The target is muconolactone Delta-isomerase, a bacterial enzyme: MLFHVRMDVTIPPELDPDVRTRLVAEERERALDLQRSGVWPQLWRIVGKYSNISIFDVTTGDELHTLLSSLPLFPYMTIEVTALATHPSKLMP

The starting binder is an antibody Fv: VH: EVHLVESGGGLVQPGRSLRLSCAASGFTFDDYAMHWVRQAPGKGLEWVSDIDVDDSDTGYADSVKGRFTVSRDNAKNSLYLQMNSLRGEDTAIYYCAKERIPLKGSGFIEMNVWGQGTTVTVSS VL: DIQMTQSPILLSASVGDRVTITCRASQSISLYLNWYQQRTNGSPRLLIYAAKILKSGVPSRFSGSGSGTDFTLTINSLQPDDEADYYCQQGQSGLPITFGAGTRLEIK

Backbone model:
């Protein structure tokens, strides 16, 4: 099942710079792991913002929530989720 | 490079006390929750205790609650386990382990770095 | 507490085989499951987290599946270095952490 996910990241400026650096490094590593596994097939930068548009491919909303909440930057994210279904007019390859 | 080194294990009689230490290096110790996990001879892993980034948020397995106290000294990059009223069933290798994600806020607990363990033998 | 039931307790297989280890939780844990490897005289090593996500640096012959109560670790094309004990672990924050009893994988 596909989910459209928008993540807007706002890291507090008062966060210790060393902690910020480690959180961002762990975020990157986890994002790469999730993409390699196939649960995160699309990840796009929103131009001009510390934000992304993503497509997740998981079975349930519970699975999606577990993966999103596992991201190191999750406490600093505003997340919008839209469940997607197959459109009847979609051209298949 | 991230390292955890346990020490303080040994042979002790039942009813006695022992204090284990775990020295951390290669990461900002203050930012990570830490765990104690033990393994009795020939047996599987058993979680013992955790401590969050501050000393006030601790957890214990029922088998050790009231007898063991976990603590940390962030200035010394060290994790401790005070083990009182030791019993034969406490005989095990004791590992310290680091949570992967810094700071409270992740709902998911995974331990990515483990020490080599220190052996505690409780025998009459 | 959430009990984690692992099977088999002992598994014997040959290099090149495909093996499967199962883990069952006493109640639903969504994807809050990790798999660890422990070689003889070694410390545990995280292989898979969130039931199915392969940790960076772990060989792709390892895979995980499942959600809720039933979970599977699969090793394709066994290598000699895969001889180890394997543990599942429930990892939801706010619940007591529990491990499965372990599966010993022996290579013939």
């Amino acid at each position: 099942m596909l989910f459209h996910v928008r993540m807007d990241v706002t890291i507090p400026p008062e966060l210790d710079p060393d902690v910020r650096t480690r959180l961002v490094a762990e975020e990157r590593e986890r994002a790469l792991d999730l993409q390699r596994s196939g649960v995160w097939p699309q990840l796009w930068r929103i131009v001009g913002k510390y934000s992304n548009i993503s497509i997740f491919d998981v079975t349930t909303g519970d699975e999606l929530h577990t993966l999103l909440s596992s991201l190191p930057l999750f406490p600093y994210m505003t997340i919008e989720v839209t469940a997607l279904a197959t459109h009847p007019s979609k051209l298949m390859p | 490079e991230v390292h955890l080194v346990e020490s303080g294990g040994g042979l002790v009689q039942p009813g006695r006390s022992l204090r284990l230490s775990c020295a951390a290096s290669g990461f900002t110790f203050d930012d990570y929750a830490m765990h104690w996990v033990r393994q009795a001879p020939g047996k599987g892993l058993e979680w013992v205790s955790d401590i969050d980034v501050d000393d006030s948020d601790t957890g214990y397995a029922d088998s050790v609650k009231g007898r063991f106290t976990v603590s940390r000294d962030n200035a010394k990059n060290s994790l401790y386990l005070q083990m009182n009223s030791l019993r034969g069933e406490d005989t095990a290798i004791y590992y310290c382990a680091k949570e992967r994600i810094p700071l409270k806020g992740s709902g998911f607990i995974e331990m990515n770095v483990w020490g080599q363990g220190t052996t505690v033998t409780v025998s009459s | 507490d959430i009990q984690m039931t692992q099977s088999p307790i002992l598994l014997s297989a040959s290099v090149g085989d495909r093996v499967t280890i199962t883990c069952r939780a006493s109640q639903s844990i969504s994807l809050y499951l990790n798999w660890y490897q422990q070689r003889t005289n070694g410390s545990p090593r995280l292989l898979i987290y969130a039931a199915k996500i392969l940790k960076s640096g772990v060989p792709s012959r390892f895979s995980g599946s499942g959600s809720g109560t039933d979970f599977t670790l699969t090793i394709n094309s066994l290598q000699p270095d895969d001889e180890a004990d394997y543990y599942c672990q429930q990892g939801q924050s706010g619940l007591p952490i529990t491990f499965g009893a372990g599966t010993r994988l022996e290579i013939k």

The site is mostly helical. One stretch presents R22, L23, E26, R30, D33, L34, R36 and S37, another presents E63, T66, L67, S69 and S70, and loops add V39, T59 and P72. Antibody residues carry H: or L: for the heavy or light chain and are numbered sequentially along each, while target residues have no prefix. Every structure and outcome here is computed, and nothing comes from experiment. Each variant is built on and compared with the best design so far, the incumbent.

Problem. H:E110 forms a salt bridge with R30, and L:A50 grazes L67. What follows from H:E110N with L:A50Q?

Solution. The calculation strongly disfavors the variant and yields no reliable pose. Asparagine cannot supply the charge that pairs with R30, and glutamine may crowd L67, so either could be responsible.

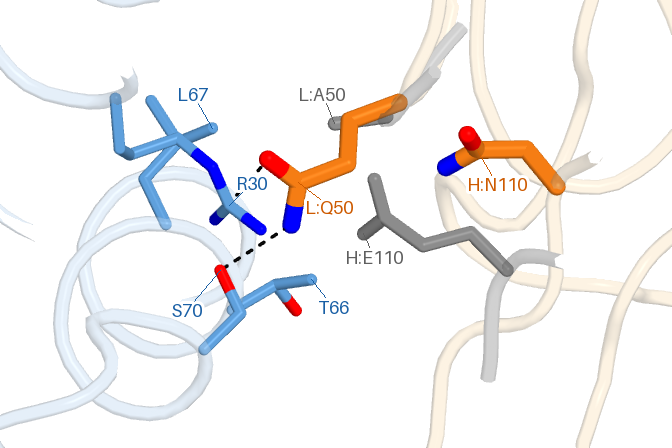
L:A50Q and H:E110N near R30, T66, L67 and S70, with old side chains gray, new ones orange and target residues blue. Dashes in these pictures mark polar contacts in a single prediction; some don't hold up in repeat predictions, and the text doesn't count them.

Problem. H:Y32 skims R22, H:L103 packs against V19, L:L31 against E63, T66 and L67, and L:Y32 against T66. How do H:Y32F, H:L103M, L:L31W and L:Y32N fare together?

Solution. They are expected to reduce affinity sharply, and the complex cannot be modelled with confidence. Perhaps tryptophan fits the leucine's space poorly while asparagine covers less of T66.

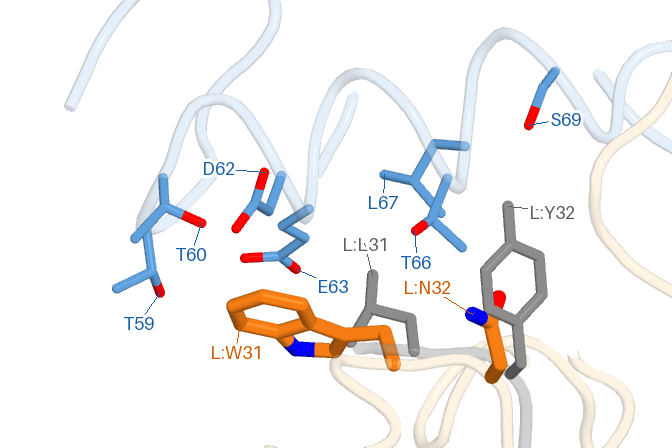
L:L31W and L:Y32N beside E63, T66 and L67.

Problem. H:R100 pairs with E26, E29 and D33 but lies near the like-charged R30, and H:F108 brushes R30 and S70. L:Y32 rests on T66, while L:Y49 lies against R30 and D33, hydrogen bonding to the latter. What about H:R100N, H:F108Q, L:Y32L and L:Y49E?

Solution. This set is heavily disfavored by the calculation, with no trustworthy pose. It removes aromatic surface and probably puts a carboxylate beside D33, both plausible costs.

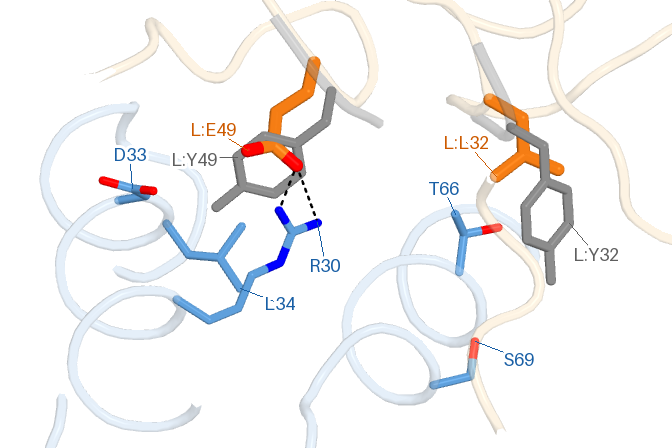
L:Y49E and L:Y32L with R30, D33, L34 and T66.

Problem. In CDR-H3, H:I101 packs against P72 and H:P102 against L23. What do H:I101L and H:P102S do?

Solution. The pair is expected to enhance affinity and is carried forward. H:L101 settles on R30, and H:S102 hydrogen bonds to E26 through both side chain and backbone. H:Y32 also bonds to E26, which H:R100 releases, while H:D31 meets R22 and H:L103 moves from V19 to L23. Serine offers a hydroxyl and a backbone NH that proline lacks, which likely suits the carboxylate, though the leucine may share the credit.

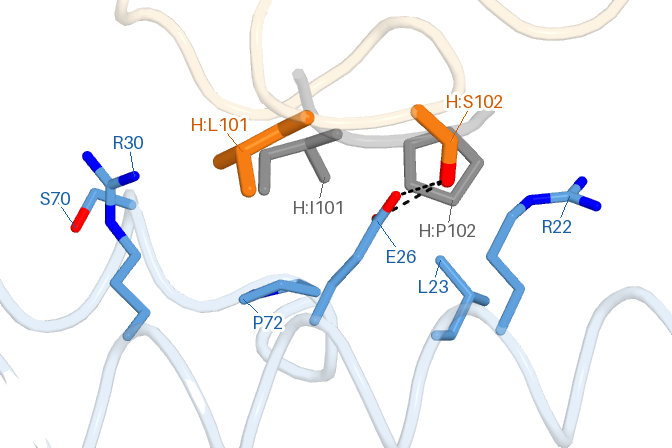
H:I101L and H:P102S among L23, E26, R30 and P72.

Problem. L:S56 hydrogen bonds to D33 through its backbone, and L:Q92 has no lasting target contact. Do L:S56G and L:Q92E matter?

Solution. The calculation favors them, and this variant becomes the incumbent. Glycine keeps the backbone bond, L:E92 stays clear of the target, and L:S30 loses a hydrogen bond to T66. These contacts do not explain the gain.

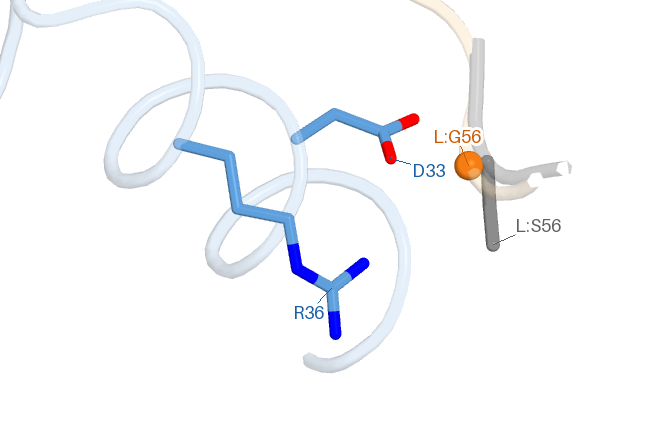
L:S56G near D33 and R36.

Problem. H:T28 touches and hydrogen bonds to R22, and L:I53 nestles among D33, L34, S37, V39 and L67. What is the effect of H:T28K with L:I53V?

Solution. Predicted affinity is essentially unchanged, so the incumbent stays. Lysine touches R22 without the hydrogen bond, and the shorter valine retains only D33 and L34. Both positions appear to have some latitude.

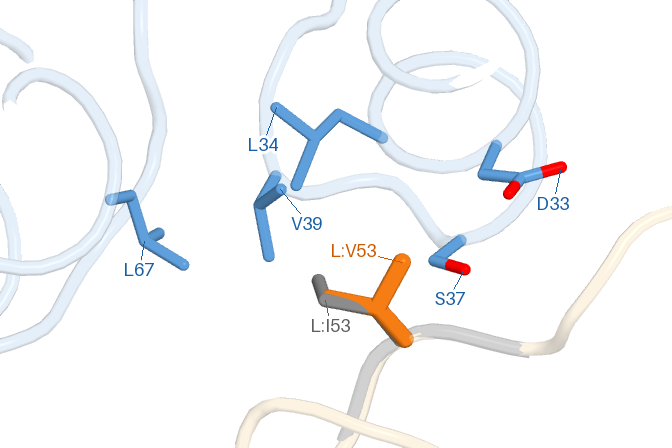
L:I53V with D33, L34, S37, V39 and L67.

Problem. H:R100 now pairs with E29 and D33, H:L101 lies on E26 and R30, H:F108 covers T66 and S70, and the L:G56 backbone bonds to D33. Where do H:R100E, H:L101N, H:F108L and L:G56S lead?

Solution. A large drop in affinity is expected. H:E100 sits near the like-charged E29, H:N101 and H:L108 make only glancing contact, and L:S56 keeps the backbone bond. Repulsion and lost packing probably outweigh gains elsewhere, including a salt bridge from L:K55 to E29.

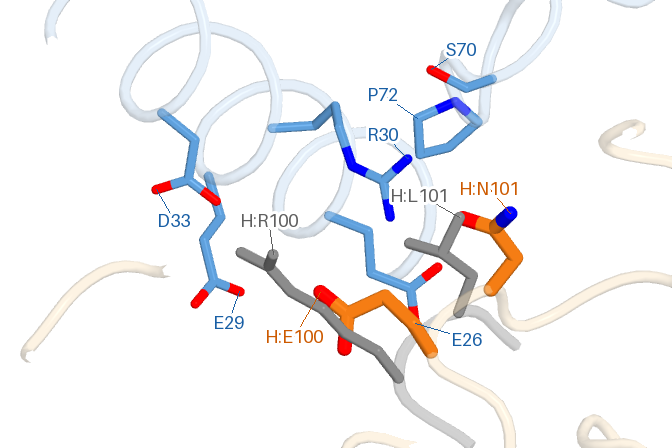
H:R100E and H:L101N near E26, E29, R30 and D33.

Problem. H:S102 bonds to E26, H:S106 grazes S69 and S70, H:E110 pairs with R30, and the L:L54 backbone bonds to S37. How does a variant with H:S102D, H:S106T, H:E110L and L:L54F compare?

Solution. It is strongly disfavored by the calculation. H:T106 gains packing on S69 and L:F54 on R36 and S37, but H:D102 and H:L110 disengage, and H:R100 loses its salt bridges. The added packing seemingly cannot replace the polar links to E26 and R30.

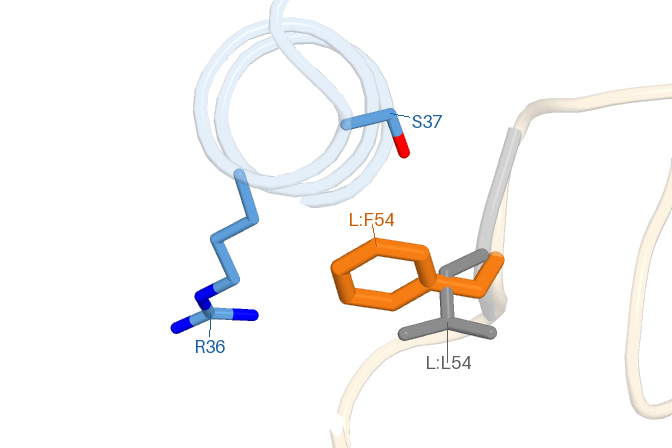
L:L54F beside R36 and S37.

Problem. L:Y49 lies across R30 and D33, L:K52 touches V39 and pairs with E63, L:K55 skims D33, and the L:G56 backbone bonds to D33. What happens with L:Y49I, L:K52N, L:K55H and L:G56Y?

Solution. Affinity is expected to fall steeply, and no dependable pose emerges. Removing the tyrosine hydroxyl at D33 and the positive charge at E63 may unseat CDR-L2.

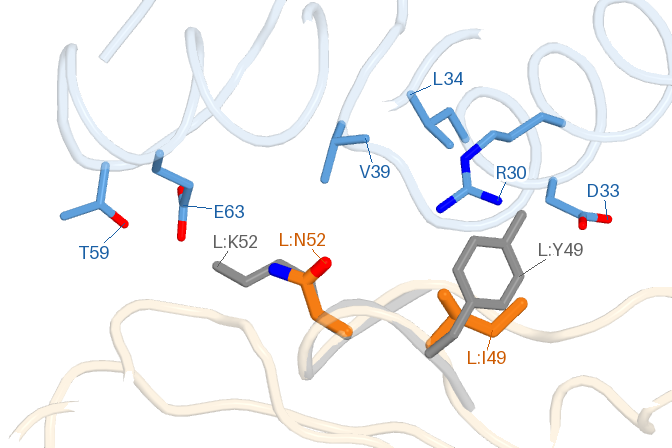
L:Y49I and L:K52N overlaid on the incumbent's pose, near R30, D33, V39 and E63.

Problem. H:S102 holds E26, and L:L31 fits against E63, T66 and L67. What comes of H:S102K and L:L31Y?

Solution. The calculation disfavors the pair by a wide margin. Despite its complementary charge, H:K102 makes no stable contact. L:Y31 reaches T60 and D62 but leaves L67, and H:R100 again loses its salt bridges. E26 seems to prefer a short donor held close to the backbone.

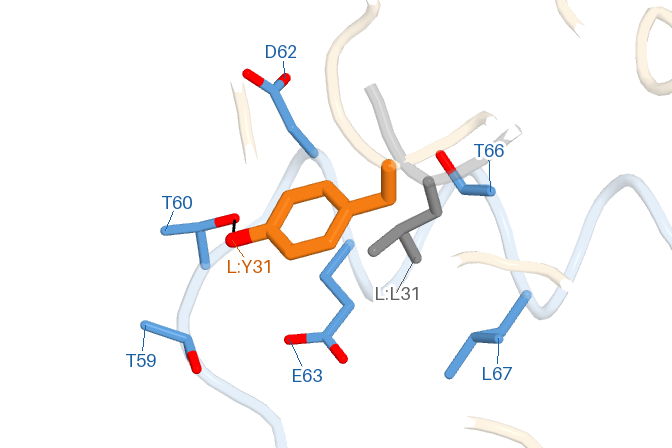
L:L31Y with T60, D62, E63, T66 and L67.

Problem. H:S102 bonds to E26, H:L103 rests on L23, and L:L31 and L:I53 both touch L67 and its neighbors. How do H:S102N, H:L103F, L:L31P and L:I53N perform?

Solution. This combination is expected to reduce affinity greatly, and its placement is uncertain. A polar amide among L34, V39 and L67 is one likely cost, and proline may distort CDR-L1.

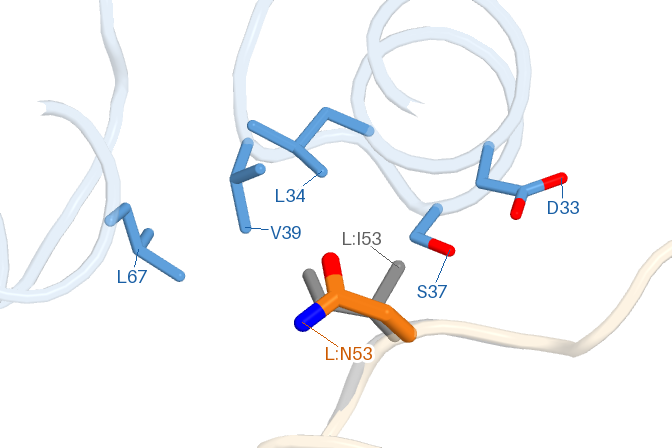
L:I53N overlaid on the incumbent's pose, among L34, V39 and L67.

Problem. H:Y32 packs against R22 and hydrogen bonds to E26, while L:Y32 leans on T66. What results from H:Y32N with L:Y32F?

Solution. The variant is disfavored by the calculation. L:F32 still covers T66, but H:N32 loses touch with the target. H:S102 lets go of E26, which pairs with H:R100 again, and H:L101 leaves R30. The heavy-chain tyrosine thus probably helps seat CDR-H3.

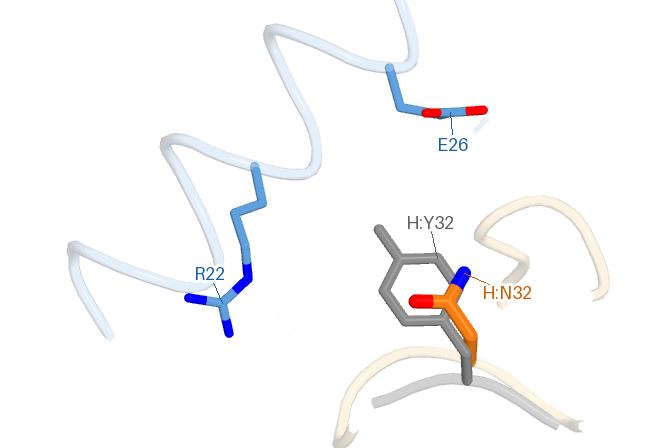
H:Y32N near R22 and E26.

Problem. H:L103 touches L23, L:Y49 spans R30 and D33, L:K55 brushes D33, and the L:G56 backbone bonds to it. What should we expect of H:L103Y, L:Y49K, L:K55N and L:G56E?

Solution. Much weaker binding is predicted. H:Y103 finds new contacts from S69 to P75 and L:K49 pairs with D33, but L:N55 makes no contact and L:E56 approaches the like-charged E29. Both position 49 of the light chain and H:L101 stop packing on R30, and this loss may combine with the repulsion to outweigh the gains.

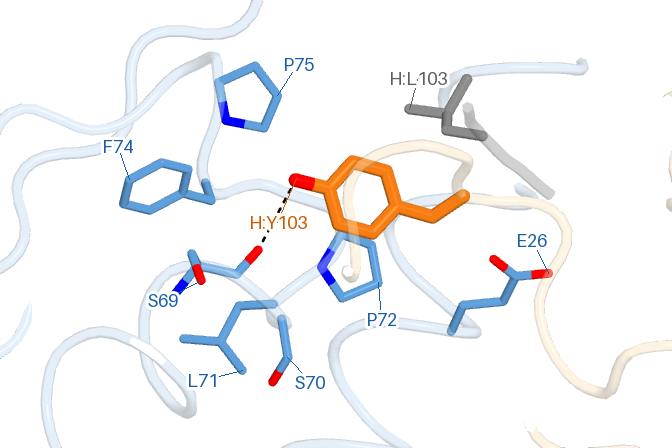
H:L103Y with S69, S70, L71, P72 and P75.

Problem. H:D31 forms a salt bridge with R22, H:D55 has no regular contact, H:R100 pairs with E29 and D33 close to R30, and H:L103 rests on L23. What is the verdict on H:D31G, H:D55G, H:R100L and H:L103S?

Solution. The calculation favors this variant, making it the incumbent. The salt bridges from those residues vanish, H:G55 stays out of contact, and H:G31, H:L100 and H:S103 only graze the target. H:S102 now bonds to R22 as well as E26. Relief of the repulsion between H:R100 and R30 may help, though no substitution is isolated.

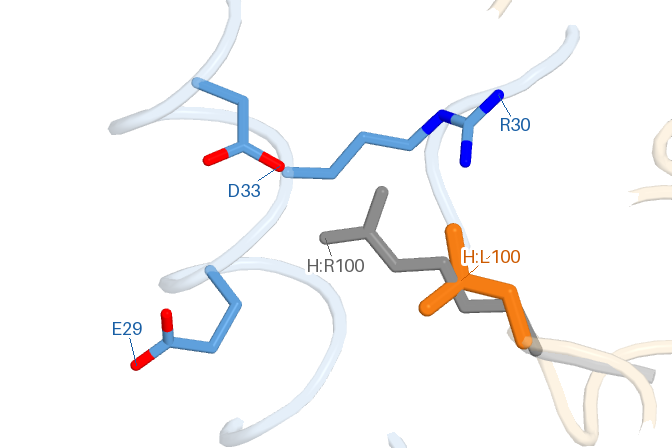
H:R100L near E29, R30 and D33.

Problem. H:L100 skims E26 and R30, H:S102 bonds to R22 and E26, L:L31 packs against E63, T66 and L67, and the L:G56 backbone bonds to D33. What do H:L100I, H:S102N, L:L31H and L:G56S bring?

Solution. They are expected to reduce affinity severely, leaving no credible pose. Asparagine may not reproduce serine's compact bonding geometry, and histidine may fit the leucine's patch poorly.

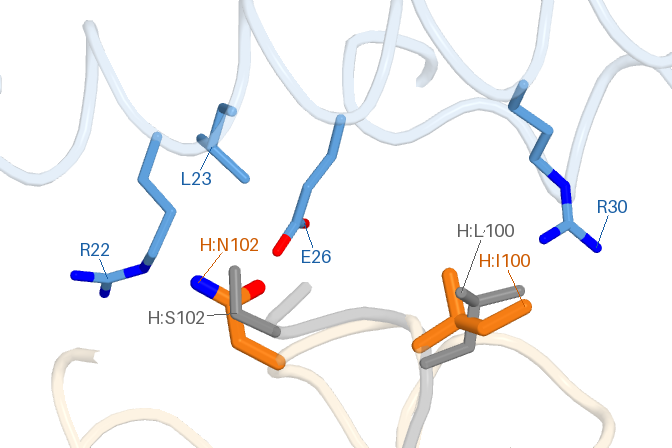
H:S102N and H:L100I overlaid on the incumbent's pose, near R22, E26 and R30.

The best design carries H:D31G, H:D55G, H:R100L, H:I101L, H:P102S, H:L103S, L:S56G and L:Q92E. It has a confidently modelled interface and is strongly favored over the start by the calculation: VH: EVHLVESGGGLVQPGRSLRLSCAASGFTFDGYAMHWVRQAPGKGLEWVSDIDVDGSDTGYADSVKGRFTVSRDNAKNSLYLQMNSLRGEDTAIYYCAKELLSSKGSGFIEMNVWGQGTTVTVSS VL: DIQMTQSPILLSASVGDRVTITCRASQSISLYLNWYQQRTNGSPRLLIYAAKILKGGVPSRFSGSGSGTDFTLTINSLQPDDEADYYCQQGESGLPITFGAGTRLEIK

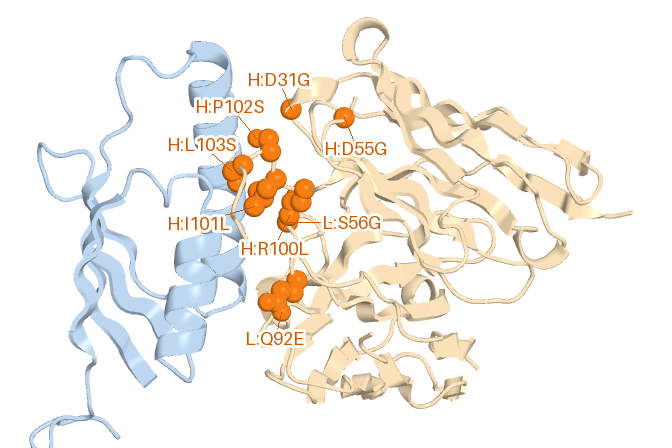
The final complex, with the target pale blue, the binder pale orange and side chains that differ from the start as orange spheres.

Because substitutions always come in groups, the lessons for single positions are inferences. Around R22 and E26, the predictions favor a small hydrogen-bond donor, H:S102, supported by H:Y32. At R30 they favor an acidic partner, H:E110, with packing from H:L101 and L:Y49. D33 takes hydrogen bonds from L:Y49 and the L:G56 backbone, and S37 bonds to the L:L54 backbone. The patch around L34, V39, T66, L67 and S70 suits aliphatic side chains at L:31 and L:53 and aromatic rings at H:108 and L:32, with a positive charge at L:52 for E63.

The predictions argue against acidic side chains near E29 and D33, larger residues at H:102, rings at L:31, and giving up H:Y32, L:Y49 or H:E110. They favor preserving this core over adding contacts at its edge, and they accept a neutral leucine at H:100, where acidic and basic target residues lie side by side.